Substitutions in a minibinder against a transglycosylase SLT domain protein

The surface covered by the binder consisted of an exposed loop, rich in glycine and carrying a tyrosine and an arginine, and neighboring helices that presented another tyrosine, further arginines and a valine. It belonged to a transglycosylase SLT domain-containing protein from Pseudomonadota. All structures and outcomes described here are predictions from models, and none has been checked by experiment.

Target sequence: MDLRHGTRTILGPLAFALFVAAGCTTQAPSAPIQALDSRALDIEARKNDVLRQLSECESGGTGESDRPIYGGRGAYVGRFQFSPRTVIGFVRDRDGRDLSYREAVALAHDHQQAAALAKYAIFERDAVSHWPLCNRKLGLDQQVAAIKSM

Starting binder, 76 residues: MTEEEEKALNAEVFAELKKLVAERAPDFSEDDKEVLAIQALHGFKQEAAGYDGLPSEEQVQKLIQENLSAVINPAQ

Predicted structure:
């Protein structure tokens, strides 16, 4: 049993006194790795903000809800208003999988999977034209171009 | 329209949509045909909610045809 971890250094009454003289000379350069992490995180946050704007514009759907949403007389499904045939096409392109129509509808209703597919479509396939009204209202072409130039 | 009238109408419309999907989309599997009918039913419900009271029989038939056509052949 390692019971002597409680060996306390004397907590001096003014341990607050700053003996930083030895510490001031240590400058660990880690900026390149942190800069890459910060830039990559910023890019991802901006992509996700585009998706949030798009889903709100297309359907009003936000957050973690998978509540069924239908538009276009039932032709379009979920927060991103995908047609199921469009889902089938993008999933084949991304994953090499052939979804059934039912599976495509289920994907479009699932907020995480639909967001991942819309993100793929917009940023990997340059497919904002699938959302012409909200693209125009939100200036998505310009936002996407800005993100890609980062 | 009352909740009971709405439920009865939607049940009748769904039965009709399933019949029409079988006629107009024969190449889909039986499971996928049901999904098409569900999509069209939701489109019907959303448009029917815009009417004041119970839609007429002619209005119901028009909505069925329009929503089914949109689902089977979307403009996207």
């Amino acid at each position: 049993m390692d019971l002597r971890h409680g060996t306390r250094t004397i907590l001096g009454p003014l341990a607050f006194a700053l003996f930083v003289a030895a510490g001031c000379t240590t400058q660990a350069p880690s900026a390149p790795i942190q800069a890459l992490d910060s830039r990559a995180l910023d890019i991802e946050a901006r992509k996700n903000d585009v998706l949030r704007q798009l889903s709100e514009c297309e359907s009003g759907g936000t957050g973690e809800s998978d509540r069924p949403i239908y538009g276009g007389r039932g032709a379009y499904v979920g927060r991103f208003q995908f047609s199921p045939r469009t889902v089938i096409g993008f999933v084949r392109d991304r994953d090499g999988r052939d979804l059934s129509y039912r599976e495509a509808v289920a994907l479009a209703h699932d907020h995480q999977q639909a967001a991942a597919l819309a993100k793929y479509a917009i940023f990997e396939r340059d497919a904002v034209s699938h959302w012409p009204l909200c693209n125009r209202k939100l200036g998505l072409d310009q936002q996407v171009a800005a993100i890609k130039s980062m | 329209m009352t909740e009971e009238e709405e439920k009865a109408l939607n049940a009748e419309v769904f039965a009709e949509l399933k019949k029409l999907v079988a006629e107009r989309a024969p190449d889909f599997s039986e499971d996928d045909k049901e999904v098409l009918a569900i999509q069209a039913l939701h489109g019907f419900k959303q448009e029917a909610a815009g009417y004041d009271g119970l839609p007429s029989e002619e209005q119901v038939q028009k909505l069925i045809q329009e929503n089914l056509s949109a689902v089977i052949n979307p403009a996207q």

In the starting model, the binder's second helix ran from Tyr101, Arg102 and Val105 of the target to the target loop bearing Tyr70, Arg73 and Gly74. Its third helix met the same loop and reached toward the target's Arg85. Each trial made one substitution in the parent, meaning the best design up to that point, and was judged against it.

In trial 1, F28D left predicted binding unchanged. Phe28, in a binder loop, had rested against the target's Tyr101, whereas aspartate made no consistent contact with the target. Losing an aromatic contact without penalty suggested that it contributed little. The parent was retained.

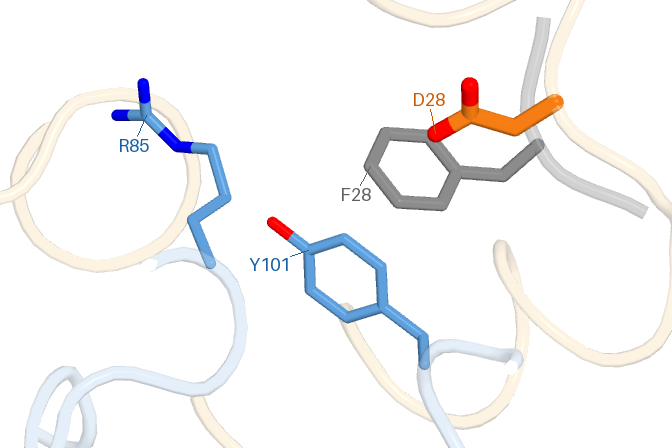
F28D is shown with target Arg85 and Tyr101, with the old side chain in gray, the new one in orange and target residues in blue. Only one of the repeated predictions is pictured each time, with dashes for its possible hydrogen bonds; some don't hold up in repeat predictions, and the text doesn't count them.

Trial 2, D31A, improved predicted binding. Asp31, on the binder's second helix, had lain against the target's Arg102 and formed a salt bridge with it. Alanine only grazed that arginine, and the binder's Gln46 also lost its packing against target Tyr70. These losses did not explain the gain, although an exposed salt bridge often yields little once its charges give up water, and alanine suits a helix better than aspartate does. The variant became the parent.

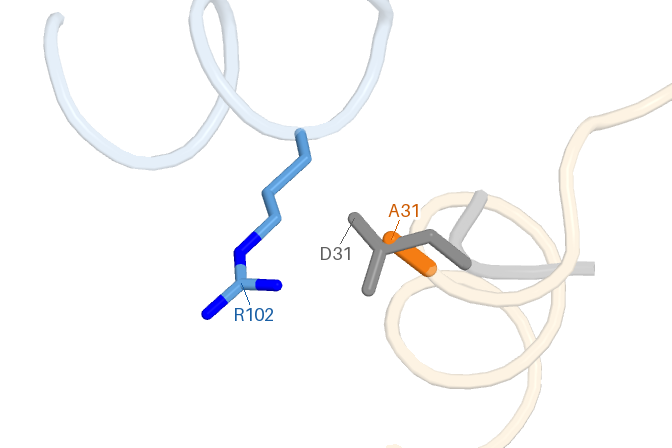
D31A is shown beside target Arg102.

V71A, in trial 3, greatly reduced predicted binding. Val71, on the binder's third helix, had sat against the target's Gly74, and with alanine the binder could not be placed reliably. Glycine leaves its backbone open to close approach, and alanine was probably too short to cover it as valine had.

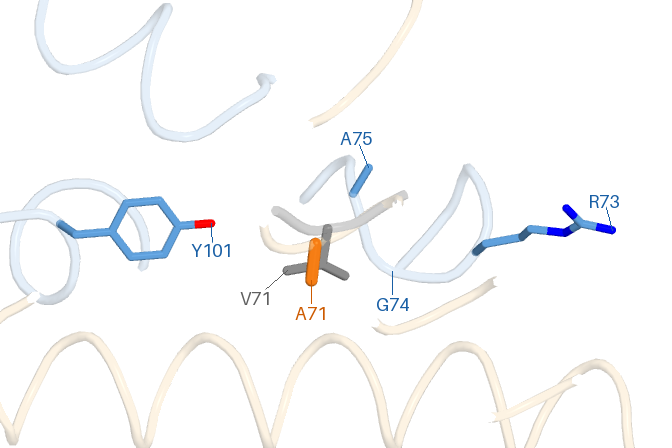
V71A is overlaid on the parent's pose, with target Arg73, Gly74, Ala75 and Tyr101.

Trial 4 tested V71T, which ranked lower than the parent. Threonine traded valine's contact with target Gly74 for a hydrogen bond to the backbone of target Arg73. The binder's Gln39 and Glu47 also gained packing against Gly74 and Arg73, respectively. Threonine has nearly the shape of valine, so the result suggested that a nonpolar surface was worth more here than an added hydrogen bond. Val71 stayed.

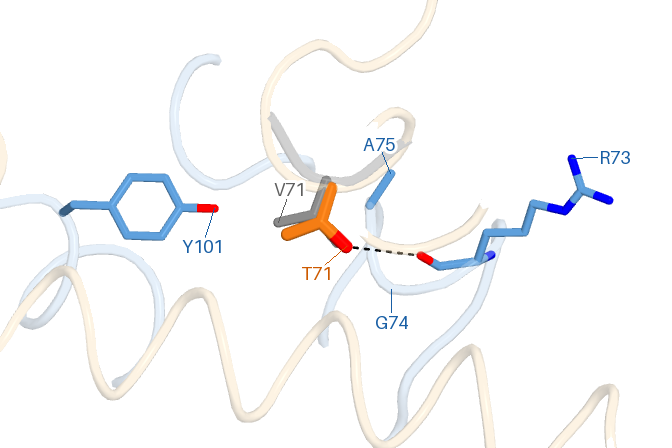
V71T is shown with target Arg73, Gly74, Ala75 and Tyr101.

With E66R in trial 5, predicted binding was about the same. Glu66, on the binder's third helix, had both leaned on the target's Arg73 and formed a salt bridge with it. Arginine kept the packing but brought like charges close together, while the binder's Glu47 gained contact with Arg73. Tolerance of a charge reversal implied that this salt bridge mattered little. The parent did not change.

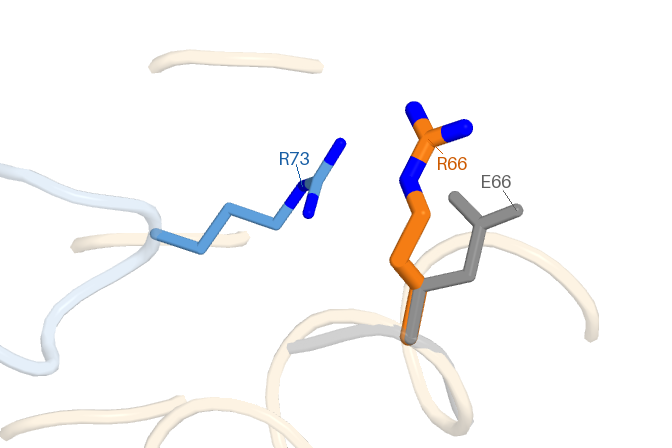
E66R is shown near target Arg73, with the old binder overlaid on the new pose.

Trial 6, N67A, was also computed to be neutral and was not kept. The binder's Asn67 had lain against target Arg73, which alanine scarcely reached. The binder's Glu47 exchanged its salt bridge with Arg73 for a packing contact. The long, flexible arginine seemed able to accommodate different neighbors.

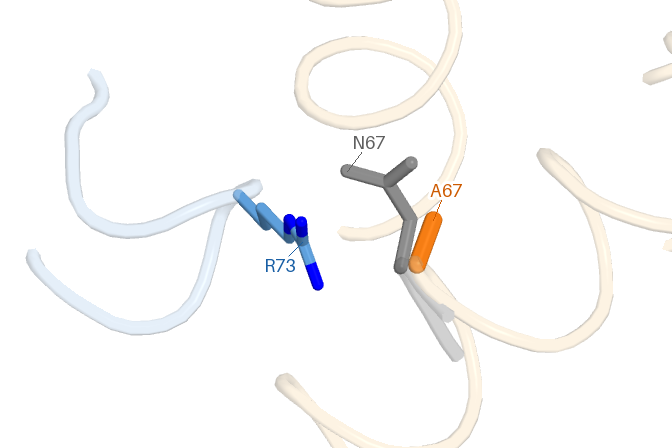
N67A is shown beside target Arg73.

In trial 7, L36R was computed to be strongly unfavorable. Leu36, on the binder's second helix, had pressed against the ring of target Tyr101, and the arginine variant gave no trustworthy model of the complex. A long, charged side chain was presumably a poor fit for a site suited to a compact, nonpolar one.

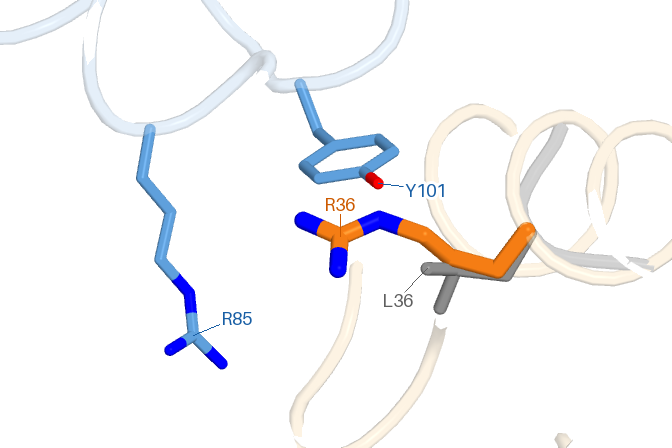
L36R is overlaid on the parent's pose, with target Arg85 and Tyr101.

Q76E made no appreciable difference to predicted binding in trial 8. In the parent, the binder's terminal Gln76 only brushed Ser83 and Thr86 of the target, and glutamate found no lasting partner. Chain ends are often mobile, which may explain the indifference to added charge. Glutamine was retained.

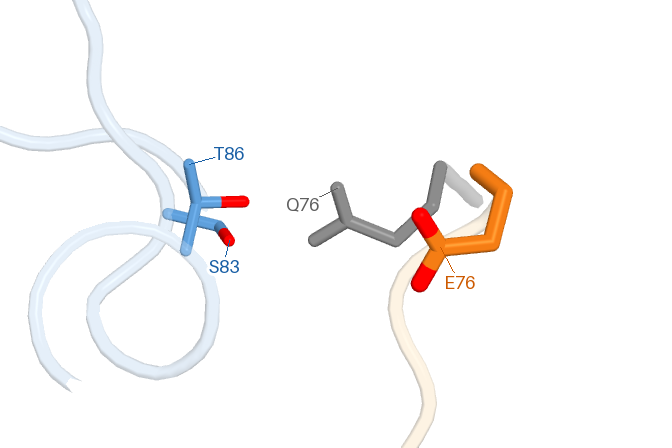
Q76E is shown with target Ser83 and Thr86.

Trial 9 introduced L36F, and predicted binding was sharply reduced. Phenylalanine still contacted target Tyr101, as leucine had, but the binder's Phe28 lost its contact with that ring. Since trial 1 had removed the same contact without cost, its loss was an unlikely explanation. More plausibly, the larger, rigid side chain fitted badly, and being hydrophobic was not enough.

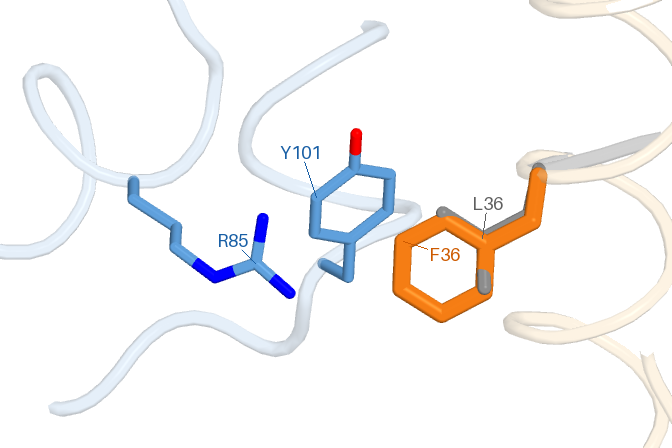
L36F is shown with target Arg85 and Tyr101.

The Q39S variant of trial 10 ranked lower. Gln39, on the binder's second helix, had hydrogen-bonded to both the backbone of target Gly74 and target Tyr101, while also lying against that tyrosine. Serine made only glancing contact with target Tyr70, Arg73 and Gly74. It was apparently too short to link the target's loop and helix, and a new hydrogen bond from the binder's Gln76 to the target's Tyr76 did not compensate.

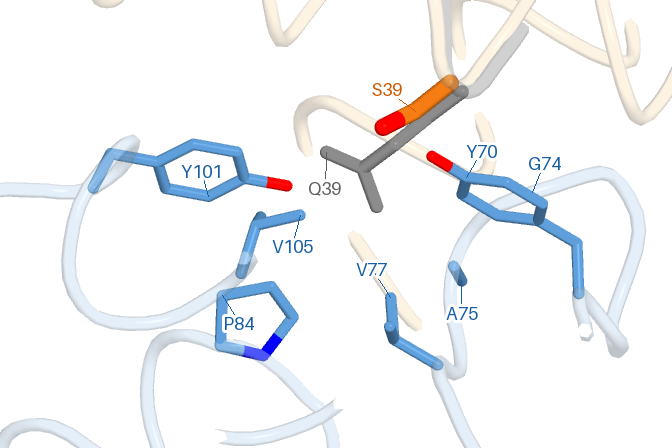
Q39S is shown among target Tyr70, Gly74, Ala75, Val77, Pro84, Tyr101 and Val105.

V71R ranked far below the parent in trial 11. In place of valine's fit against target Gly74, no dependable binding arrangement emerged. Arginine probably crowded the loop and brought positive charge near target Arg73. Together with alanine and threonine, it pointed to a need for a nonpolar side chain of about valine's size.

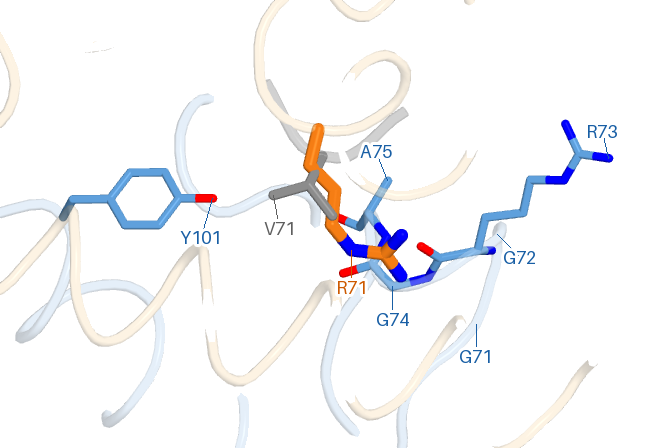
V71R is overlaid on the parent's pose, with target Gly71, Gly72, Arg73, Gly74, Ala75 and Tyr101.

In trial 12, Q39A reduced predicted binding by a large margin. Alanine nestled against target Tyr70 and Gly74, but its methyl group could make neither of glutamine's hydrogen bonds. Packing alone appeared to be a poor replacement for those polar links, though the contacts did not show why alanine fared worse than serine.

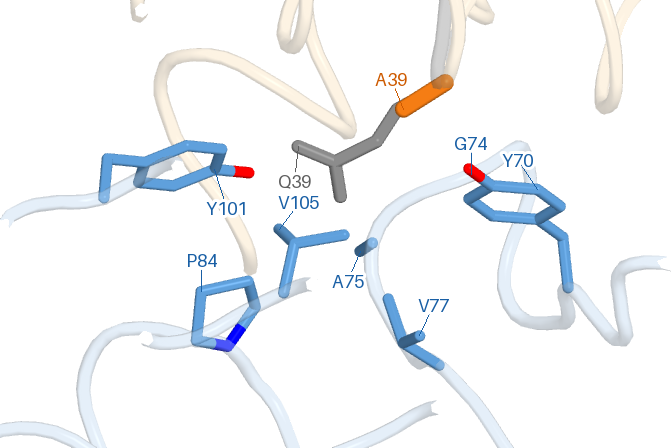
Q39A is shown among target Tyr70, Gly74, Ala75, Val77, Pro84, Tyr101 and Val105.

Trial 13, H42Y, was computed to be unfavorable. His42, on the binder's second helix, had rested on target Tyr70. Tyrosine kept that contact and extended to target Pro68, so the contacts alone did not account for the decline. A broader footprint had brought no predicted benefit, and histidine remained.

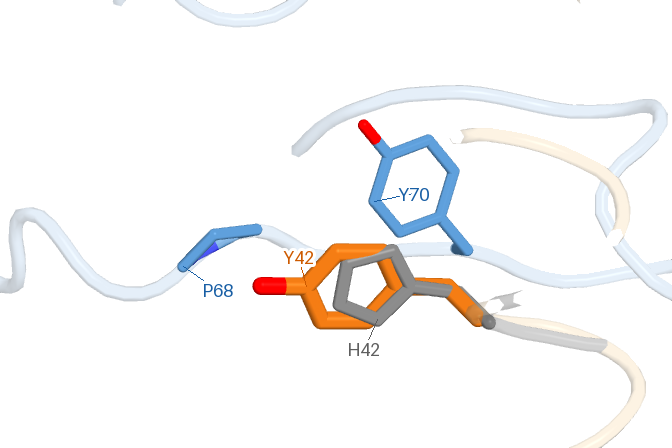
H42Y is shown with target Pro68 and Tyr70.

For G43Q in trial 14, predicted binding was greatly reduced. Gly43, on the binder's second helix, had been in light contact with target Arg73 and Gly74, and with glutamine the binder's position became uncertain. The likely reason was lack of room. A glycine can matter by letting two backbones approach, even when it makes little contact itself.

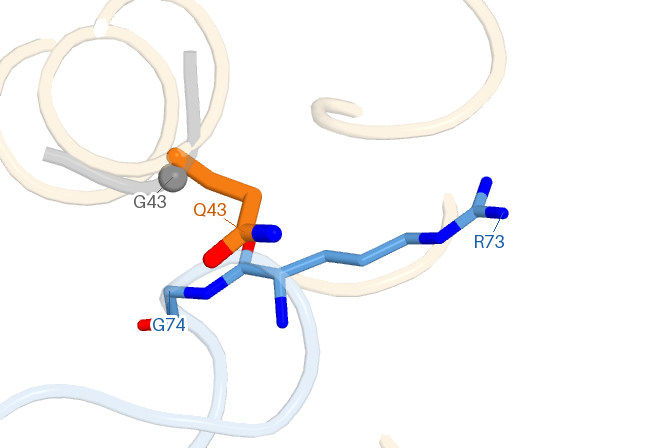
G43Q is shown with target Arg73 and Gly74.

Trial 15 made the substitution Q39E, which ranked much lower. Glutamine's links to target Gly74 and Tyr101 gave way to a complex that could not be modelled with confidence. Glutamate has the same reach, but it is charged and lacks the amide group that donates hydrogen bonds. With the serine and alanine results, this suggested that the site needed both the length and the neutral amide of glutamine.

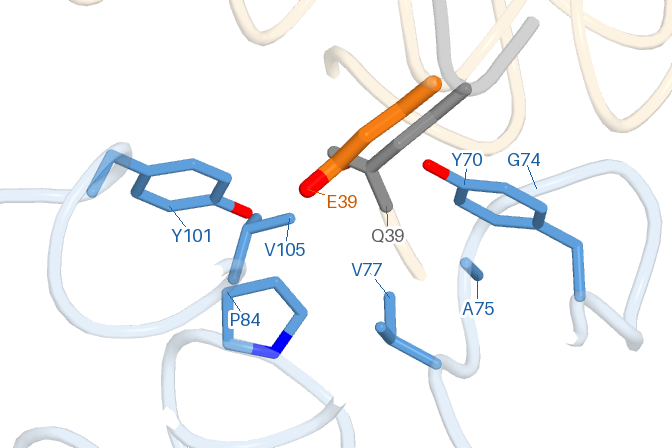
Q39E is shown among target Tyr70, Gly74, Ala75, Val77, Pro84, Tyr101 and Val105.

E66M, in trial 16, ranked level with the parent and was not adopted. Methionine lay along target Arg73 without glutamate's salt bridge. Negative, positive and neutral side chains had now all made contact from this position with similar outcomes, so its charge appeared unimportant.

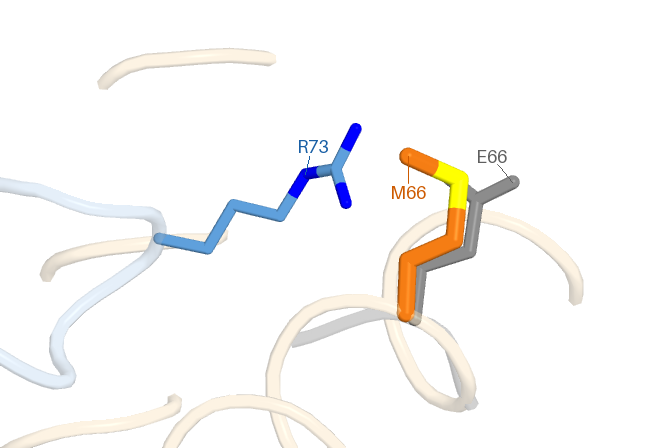
E66M is shown beside target Arg73.

In trial 17, P74G was computed to be favorable. Pro74, in the binder's third helix, had lightly touched the target's Ala75 and Arg85, and glycine kept only a faint contact with Arg85. The larger changes were nearby. The binder's own Ala75 came to rest on target Tyr101, and the backbone hydrogen bond to Arg85 passed from binder Ile72 to binder Gln76. Removing proline's rigid ring may have let the end of the chain settle more comfortably on the target. This variant became the parent.

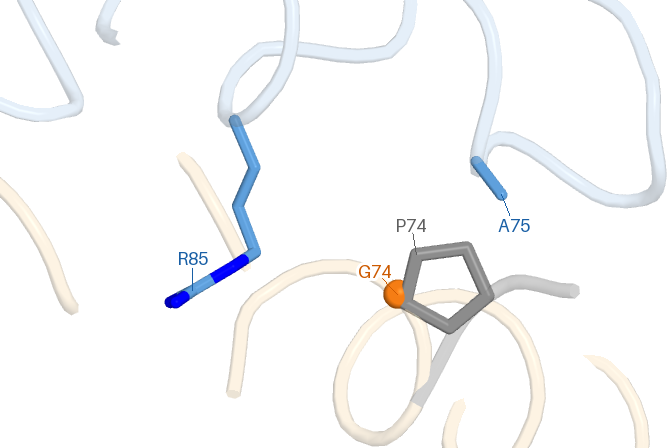
P74G is shown with target Ala75 and Arg85.

Trial 18 applied L36A to that parent and reduced predicted binding. Alanine still met target Tyr101, but the binder's Ala31 lost contact with target Arg102. The smaller side chain probably filled the space less completely than leucine. Shrinking it was less damaging than introducing phenylalanine or arginine had been, consistent with a snug site, and Leu36 was retained.

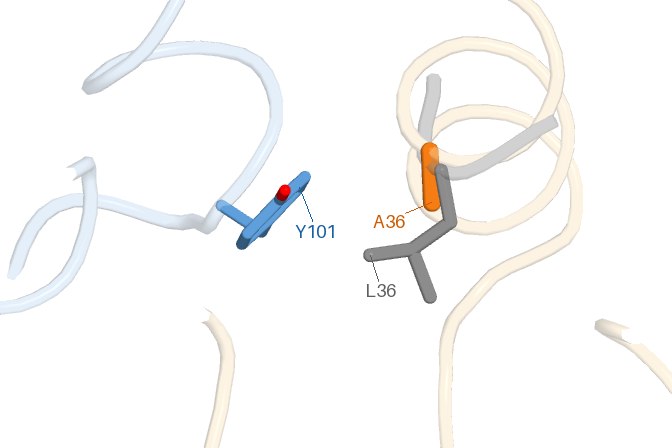
L36A is shown beside target Tyr101.

The best design overall was D31A/P74G, which ranked far higher than the starting binder and had a confidently predicted interface.

Final sequence: MTEEEEKALNAEVFAELKKLVAERAPDFSEADKEVLAIQALHGFKQEAAGYDGLPSEEQVQKLIQENLSAVINGAQ

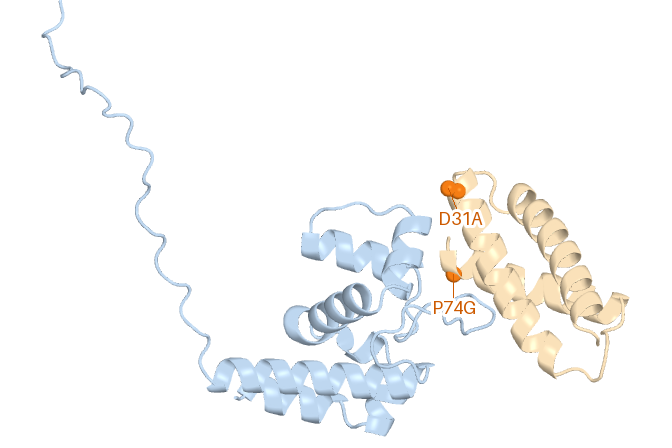
The final complex is shown with the target in pale blue, the binder in pale orange and side chains that differ from the start as orange spheres.

Taken together, the predictions favored a close fit around the target's Gly74 and Tyr101. On the binder, that meant the neutral amide of Gln39 linking the two, a medium-sized aliphatic Leu36 against the tyrosine, a nonpolar Val71 against the glycine, and Gly43 leaving room for the target loop. Histidine was preferred to tyrosine at binder position 42, facing target Tyr70. The binder's Asp32, Val35, Gln46, Glu47 and Ala70 also contacted the target but were never varied.

Toward the edges, the predictions favored alanine over aspartate at binder position 31 and glycine over proline at 74, while positions 28, 66, 67 and 76 tolerated the substitutions tried. The salt bridges from positions 31 and 66 to target arginines appeared dispensable. What the models argued against was charge at 36, 39 or 71, shorter side chains at those same positions, a hydroxyl at 71, and added bulk at 36, 42 or 43.